Side-chain changes in a nanobody designed against an XRE family transcriptional regulator

The target was an XRE family transcriptional regulator from Betaproteobacteria.

Target sequence: MMPSDSDPRWLSLLRAEAARTSIAATAALLGYSRTSISLALAGRYTARTDTLARVVVERLDTPVDCPYLGETLESDVCRSYCTGPAPSHNPLKMAHWRACQQCQNCCKTEK

Starting nanobody (VHH), numbered sequentially along the chain: QVQLVESGGGLVQAGGSLRLSCAASGATDIINFMTWFRQAPGKEREFVAAVQWIGGLTTYLPSVKGRFTISRDNAKNTVYLQMSSLKPEDTAVYYCGGIPGRRFKTEKYYDYWGQGTQVTVSS

Predicted starting complex, target first:
């Protein structure tokens, strides 16, 4: 059965980014006011959502530039480094894991 | 509303050094990365270096790694680019950028740039 509150992809991306950072940071990233983003998240945005949706996809549905590796990663690969268990048996992987724990790119709710 | 002001550019001989500064003001608490880009005449703006504002992770364009160092002074809301062993190919206008997102190597995701500072490296 489909979830009762399934969101379109752009709104799911918007919610994830706001949860990862903040409404203020998400608004700044998208070039929108904090109020507009708050209204969109509440389902009460009254302006044309097609423009907001396009901007959300363009700016949030992207790979991630990893500052530790110096490489561009798919977002779920970045998340896997961030949320995985500490690889205490491998000093190089442990150093990377520690960098991810301090990194603002990381979702901090997954430990 | 973030404002960025670069300084420290100039003319220097190959092998020389320069230190660029970028002072940030305004709503800087939403910034994830501060970056340096450069643009030579007739070329696209090119990523040079980034520092993550909180945590301090740094990364560099491979051709400048080992020669350039990006650093931050959070008390002054200022980012520096120390350039050493400069080459004529480093000649460009250097731009400071600030970005709240995670796509810091790509120019189109930036809303906040400084005015640019010219660096000219003579052979």
């Amino acid at each position: 059965m489909m979830p009762s509150d399934s969101d379109p992809r752009w709104l799911s991306l918007l919610r994830a980014e706001a949860a990862r950072t903040s409404i203020a940071a998400t608004a700044a990233l998208l070039g929108y006011s904090r109020t507009s983003i708050s209204l969109a998240l509440a389902g009460r945005y009254t302006a044309r959502t097609d423009t907001l949706a396009r901007v959300v996809v363009e700016r949030l549905d992207t790979p991630v530039d990893c500052p530790y590796l110096g490489e561009t990663l798919e977002s779920d690969v970045c998340r896997s480094y961030c949320t995985g268990p500490a690889p205490s048996h491998n000093p190089l992987k442990m150093a990377h894991w520690r960098a991810c724990q301090q990194c603002q790119n990381c979702c901090k709710t997954e430990k | 509303q973030v404002q960025l002001v670069e300084s420290g550019g100039g003319l220097v001989q190959a092998g020389g050094s320069l230190r660029l500064s970028c002072a940030a003001s305004g709503a800087t608490d939403i910034i994830n990365f501060m970056t340096w880009f450069r643009q030579a005449p007739g070329k696209e703006r090119e990523f040079v270096a980034a520092v993550q504002w909180i945590g301090g992770l740094t990364t560099y364009l491979p051709s400048v790694k080992g020669r350039f160092t990006i650093s931050r002074d959070n008390a002054k809301n200022t980012v520096y680019l120390q350039m050493s062993s400069l080459k004529p190919e480093d000649t460009a206008v250097y731009y400071c950028g600030g970005i709240p997102g995670r796509r810091f190597k790509t120019e189109k995701y930036y809303d906040y740039w400084g005015q640019g500072t010219q660096v000219t490296v003579s052979s």

All structures and effects on binding described here were computed predictions rather than measurements.

The first step was F104→L, in the binder's CDR3, and it sharply lowered predicted affinity relative to the starting design. F104 had rested against target D65, C66 and P67 while its backbone hydrogen-bonded to D65. With leucine, the binder could not be placed reliably on the target. Leucine is also hydrophobic, so the size or flat face of the ring probably mattered. The starting design remained the current lead.

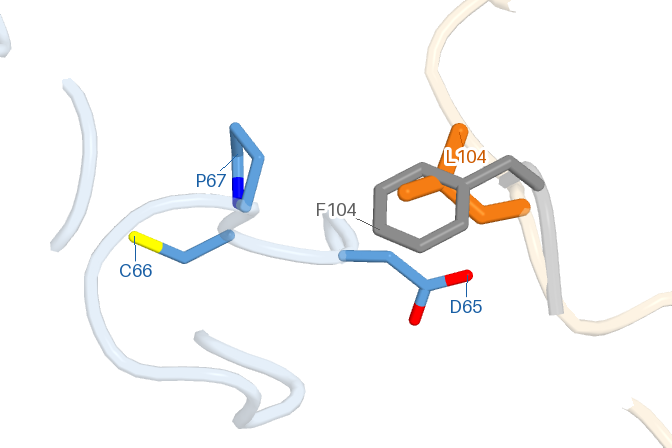
F104→L overlaid on the earlier pose beside target D65, C66 and P67, with the old side chain in gray, the new one in orange and target residues in blue. Here and below, any dashes link polar atoms that lie close in one sampled model; the description keeps to bonds found in a majority of the models.

With L57→K + R103→Y, the modelled association deteriorated severely. L57 in CDR2 had lain against target P67 and C103, and R103 in CDR3 had contacted target T62 and P63 and formed a salt bridge with D65. No dependable binding arrangement emerged. Either placing a charge on a nonpolar patch or removing the salt bridge could have been responsible.

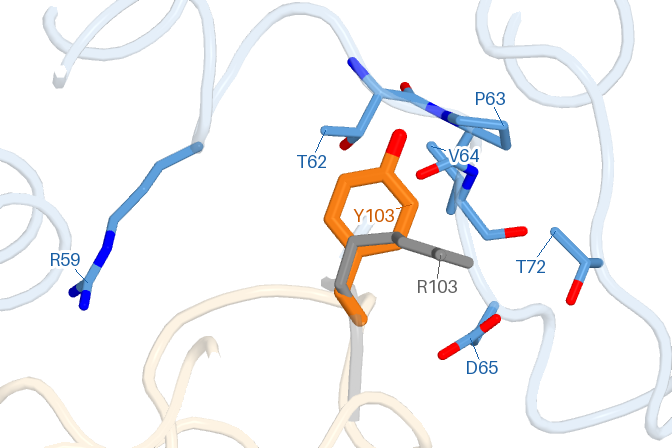
R103→Y overlaid on the earlier pose, near target T62, P63, V64 and D65.

When G101→R was present, the binder's predicted hold on the target loosened greatly. This CDR3 glycine had only grazed target L29, yet the variant had no well-defined position on the target. So small a contact did not explain the loss. The loop may have needed the backbone freedom of glycine, or lacked room for a side chain.

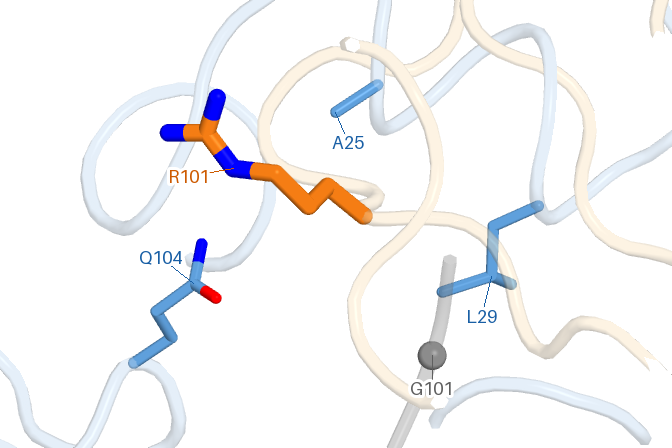
G101→R overlaid on the earlier pose, with target A25, L29 and Q104.

For I54→L + D111→W, the prediction was far worse binding. In CDR2, leucine kept the packing and backbone hydrogen bond that I54 had made with target Q104. In CDR3, tryptophan gave up the salt bridge from D111 to target R59 and lay against target R54. Binder F33 also lost contact with target N105, binder P100 left target L29, and binder R102 was no longer close to target R20. The bulky tryptophan was the likelier cause, although it was not tested alone.

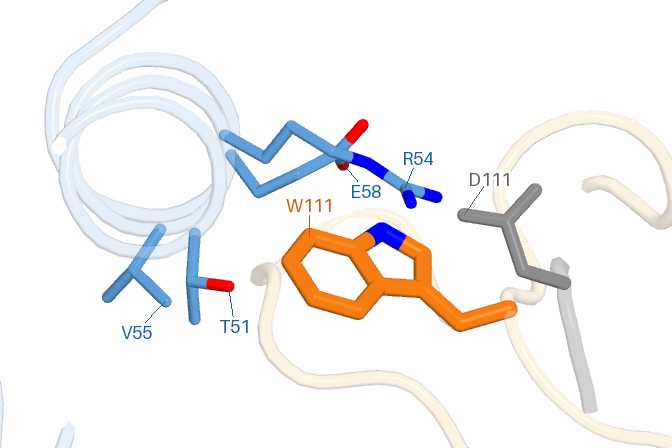
D111→W with the old binder overlaid on the new pose, near target T51, R54, V55 and E58.

F104→H rendered the binder much less potent in predicted binding. The phenylalanine's fit against target D65, C66 and P67 gave way to a complex too uncertain to interpret. Histidine is aromatic but smaller and more polar. Together with the leucine result, this suggested that the site favored a ring that was both large and nonpolar.

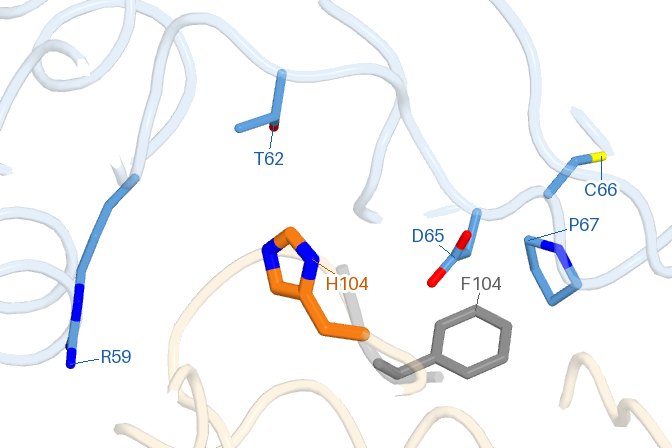
F104→H overlaid on the earlier pose, with target D65, C66 and P67.

The next entry, I31→L + F104→L, was a large predicted regression from the current lead. I31 in CDR1 had made only glancing contact with target Q104, whereas F104 had covered target D65 to P67. Again the binder found no reliable placement. F104→L had done the same by itself, so nothing could be concluded about binder position 31.

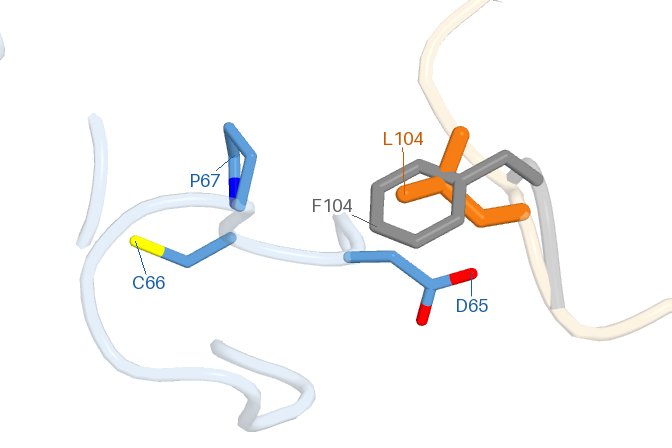
F104→L in the double variant, overlaid on the earlier pose beside target D65, C66 and P67.

Q52→M + P100→T came next, and expected affinity fell below that of the current lead. Q52 in CDR2 had touched target C103 and Q104, but methionine retained only C103. P100 in CDR3 had leaned on target L29, while threonine made no consistent contact. Binder R102 gained a backbone hydrogen bond to target N105, which apparently did not make up for the reduced packing or the loss of proline's rigidity.

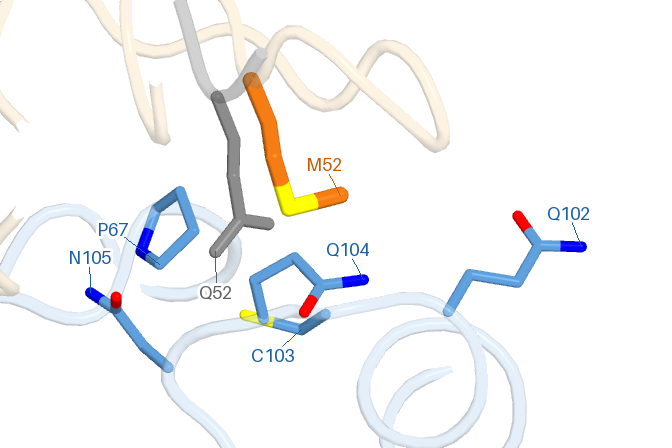
Q52→M beside target P67, C103, Q104 and N105.

With T58→Y + Y109→E, the computed association weakened markedly. Binder position 58 in CDR2 only brushed target P67 with either side chain. Y109 in CDR3 had rested on target T62, but glutamate found no lasting partner. The binder shifted, losing the packing of its R102 on target R20 and the salt bridge from its R103 to target D65. Trading an aromatic ring for a carboxylate may have unsettled CDR3, though the two changes were not separated.

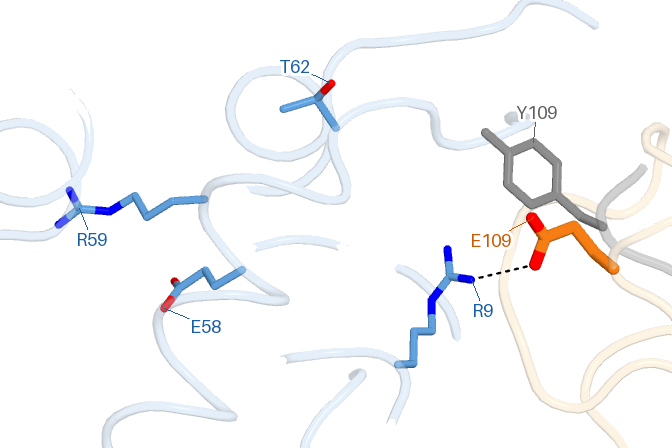
Y109→E with target R9, E58, R59 and T62.

Once T59→Y + R102→L was introduced, the modelled grip on the target became far looser. Binder T59 had touched target P67. Binder R102 had packed against target R20, V64 and N105, despite sharing the charge of R20. It had also made a backbone-to-backbone hydrogen bond with target D65 and another hydrogen bond to the backbone of N105. The variant gave no trustworthy complex. Leucine lacks arginine's reach and polar tip, but crowding by the new tyrosine was also possible.

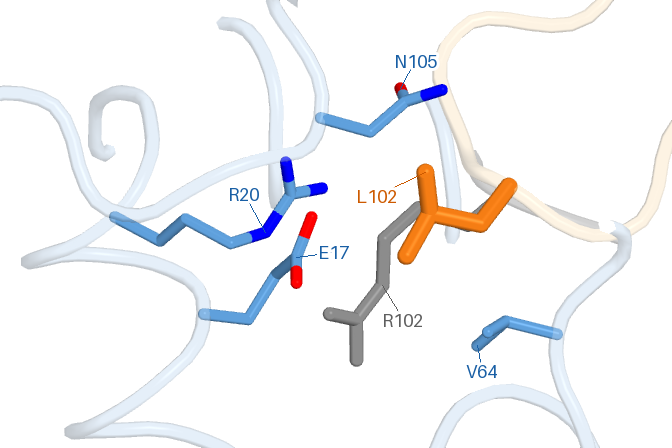
R102→L with target E17, R20, V64 and N105.

For Y109→P, the computed verdict was far worse. The tyrosine had contacted target T62, and with proline the binder's position became uncertain. Proline removes the aromatic ring and also restricts the backbone. Both replacements tried here were consistent with the tyrosine helping to seat CDR3.

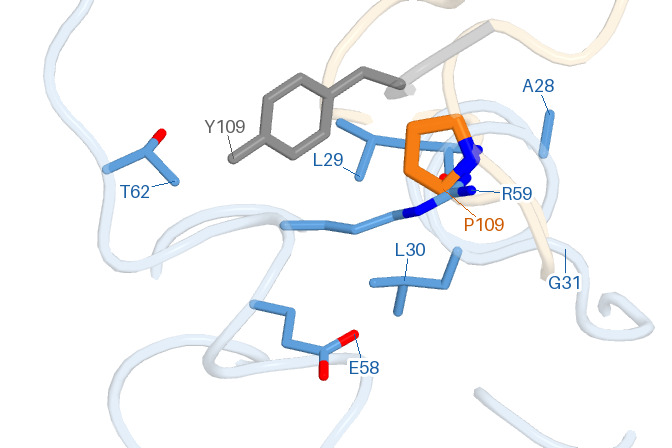
Y109→P overlaid on the earlier pose, near target L29, E58, R59 and T62.

I54→R made the nanobody a more potent binder in the prediction. Like isoleucine, the arginine lay against target Q104 and formed a backbone hydrogen bond to it, so the contacts did not account for the gain. Its long stem may have preserved the packing while its charged tip better suited polar surroundings. This variant became the current lead, and the change was carried forward.

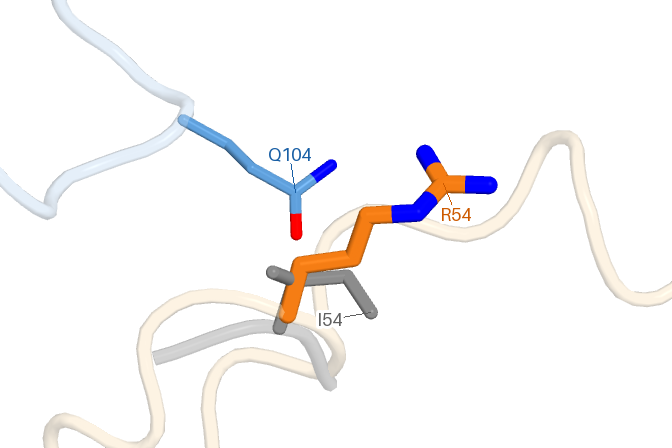
I54→R beside target Q104.

D111→E was a regression from the new lead in predicted binding. The aspartate had formed a salt bridge with target R59, whereas glutamate lost it and merely skimmed target A28. Negative charge alone was therefore insufficient, and the longer side chain probably fitted the site less well.

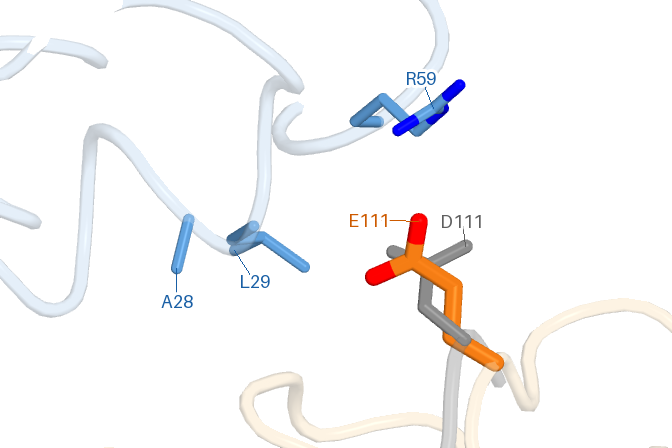
D111→E with target A28, L29 and R59.

The following step, L57→M + K105→M, lowered computed affinity relative to the current lead. M57 kept the leucine's contacts with target P67 and C103 and added Y68 and A99. In CDR3, M105 kept the packing and backbone hydrogen bond with target D65, but exchanged lysine's hydrogen bond to the target G70 backbone for packing against G70 and E71. Binder T59 switched from packing on target P67 to hydrogen-bonding with its backbone. Binder R54 lost its backbone hydrogen bond to target Q104, and binder R103 lost contact with target T62. The broader packing seemed not to repay these losses.

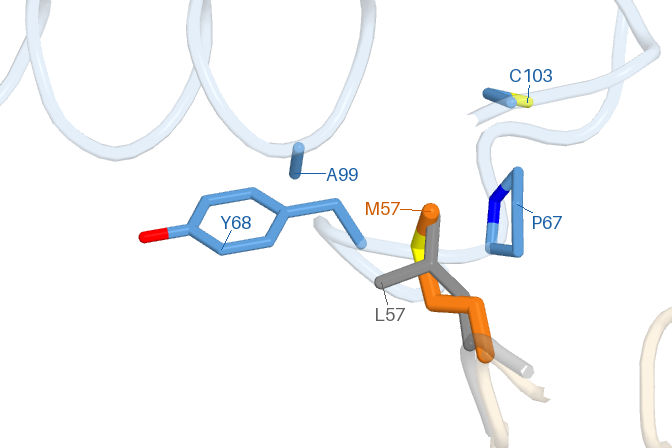
L57→M with target P67, Y68, A99 and C103.

With K105→M alone, the predicted association also deteriorated. Methionine again lay along target D65, G70 and E71, and binder T59 made the same switch at target P67. Methionine cannot donate lysine's hydrogen bond to the G70 backbone, and it offers no positive charge to the acidic D65 and E71. Either could explain the decline. This change may also have accounted for the preceding result.

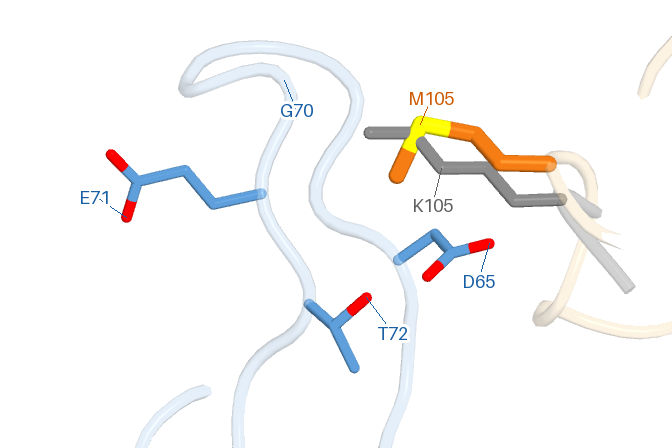
K105→M with target D65, G70, E71 and T72.

With G101→A in place, the binder's expected hold slackened drastically. Glycine had been at the edge of contact with target L29, but alanine sat against target L69 in a different binding arrangement. Since both a methyl group and arginine were poorly tolerated, the original fit probably required the small size or backbone angles of glycine.

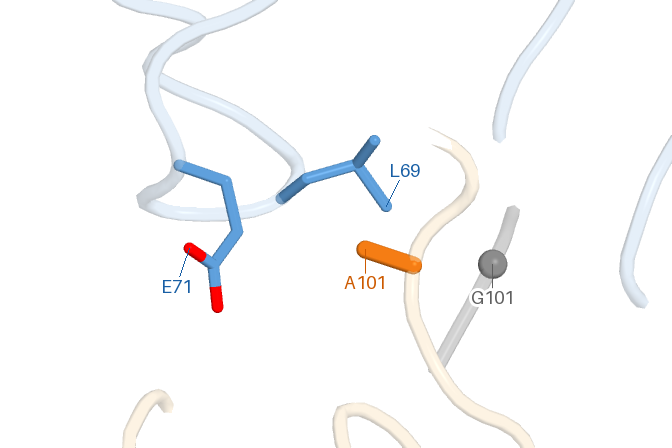
G101→A with the old binder overlaid on the new pose, beside target L69 and E71.

For L57→M + D111→N, the prediction was better binding. The flexible methionine reached target Y68 while retaining P67 and C103. Asparagine gave up the salt bridge to target R59 and only lightly touched A28 and L29, but binder K108 gained a backbone hydrogen bond to R59. The salt bridge thus appeared dispensable in this setting, and asparagine, unlike glutamate or tryptophan, preserved the size of aspartate. Neither change was tested alone, so both were carried into the current lead without individual credit.

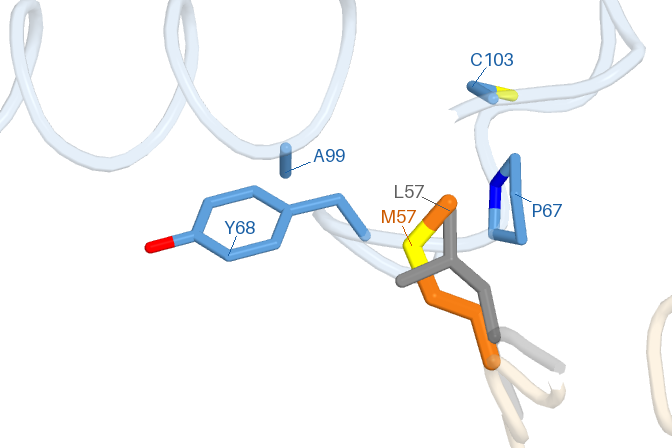
L57→M beside target P67, Y68, A99 and C103.

N32→R was then tried, and modelled affinity dropped far below that of the current lead. N32 in CDR1 had contacted target Q104 and hydrogen-bonded to N105. Arginine instead lay against target R20, bringing two positive charges together. Binder I31 lost its backbone hydrogen bond to target Q104, binder Q52 lost its packing there, and binder F104 lost contact with target C66. New hydrogen bonds from binder R102 to target S75 and from binder R103 to the target P63 backbone did not compensate. Repulsion and the loss of a short polar contact probably both contributed.

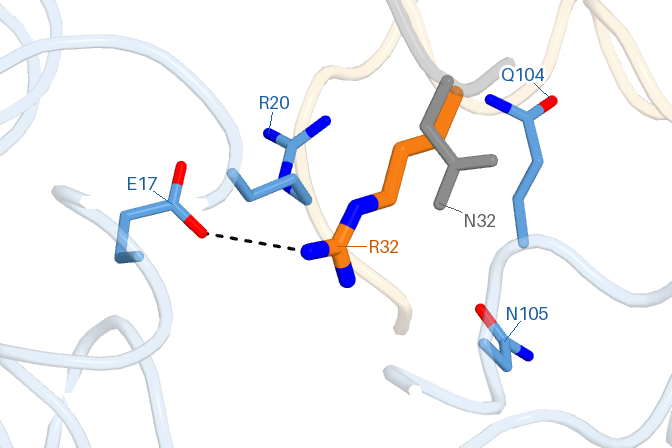
N32→R with target E17, R20, Q104 and N105.

K105→M + T106→D left predicted binding about level with the current lead, which was retained. M105 again replaced the hydrogen bond to target G70 with packing on G70 and E71, and binder position 106 only grazed target D65 before and after. Binder T59 traded packing on target P67 for a hydrogen bond to its backbone, and binder K108 lost its bond to target R59. K105→M had been unfavorable alone, but because the lead had since changed, the milder result could not be assigned to T106→D.

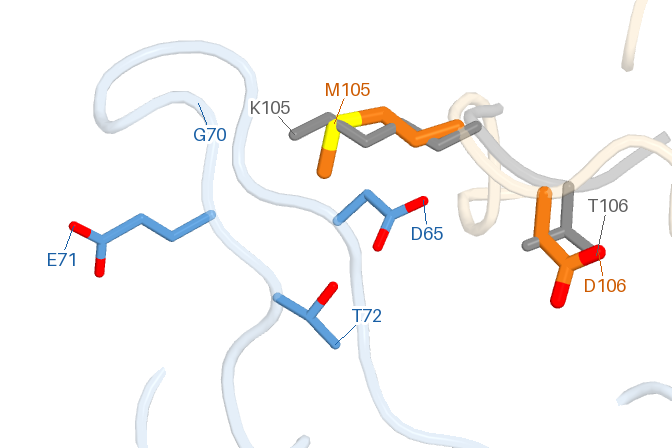
K105→M + T106→D with target D65, G70, E71 and T72.

The best design overall carried I54→R + L57→M + D111→N. It was predicted to bind far better than the starting design, and its interface was modelled with confidence.

Final sequence: QVQLVESGGGLVQAGGSLRLSCAASGATDIINFMTWFRQAPGKEREFVAAVQWRGGMTTYLPSVKGRFTISRDNAKNTVYLQMSSLKPEDTAVYYCGGIPGRRFKTEKYYNYWGQGTQVTVSS

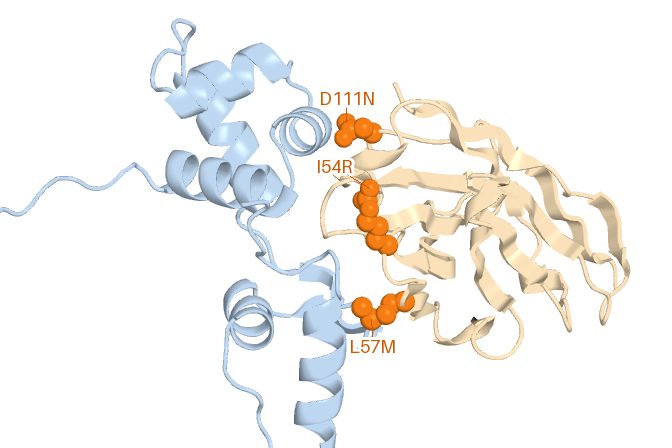
The whole final complex, with the target in pale blue, the binder in pale orange and the side chains that differ from the start as orange spheres.

Taken together, the predictions favored a binder whose CDR3 ran along target T62 to P67 and centered on D65. Binder R102, F104 and K105 hydrogen-bonded to that aspartate through their backbones, and binder R103 formed a salt bridge with it. Single changes supported glycine at binder position 101, a large nonpolar ring at 104, lysine at 105 for the target G70 backbone, and tyrosine over proline at 109, beside target R59 and T62. The case for the arginines at 102 and 103 rested on their contacts and on paired changes.

Around target Q104 and N105, the predictions favored a short polar side chain at binder position 32 and arginine at 54. Methionine at binder position 57, against target P67, Y68 and C103, was favored in combination with a compact, neutral asparagine at 111. The changes to avoid in the binder were adding a side chain at 101, shrinking or polarizing the ring at 104, putting proline at 109, lengthening the side chain at 111, and placing an arginine at 32, close to target R20.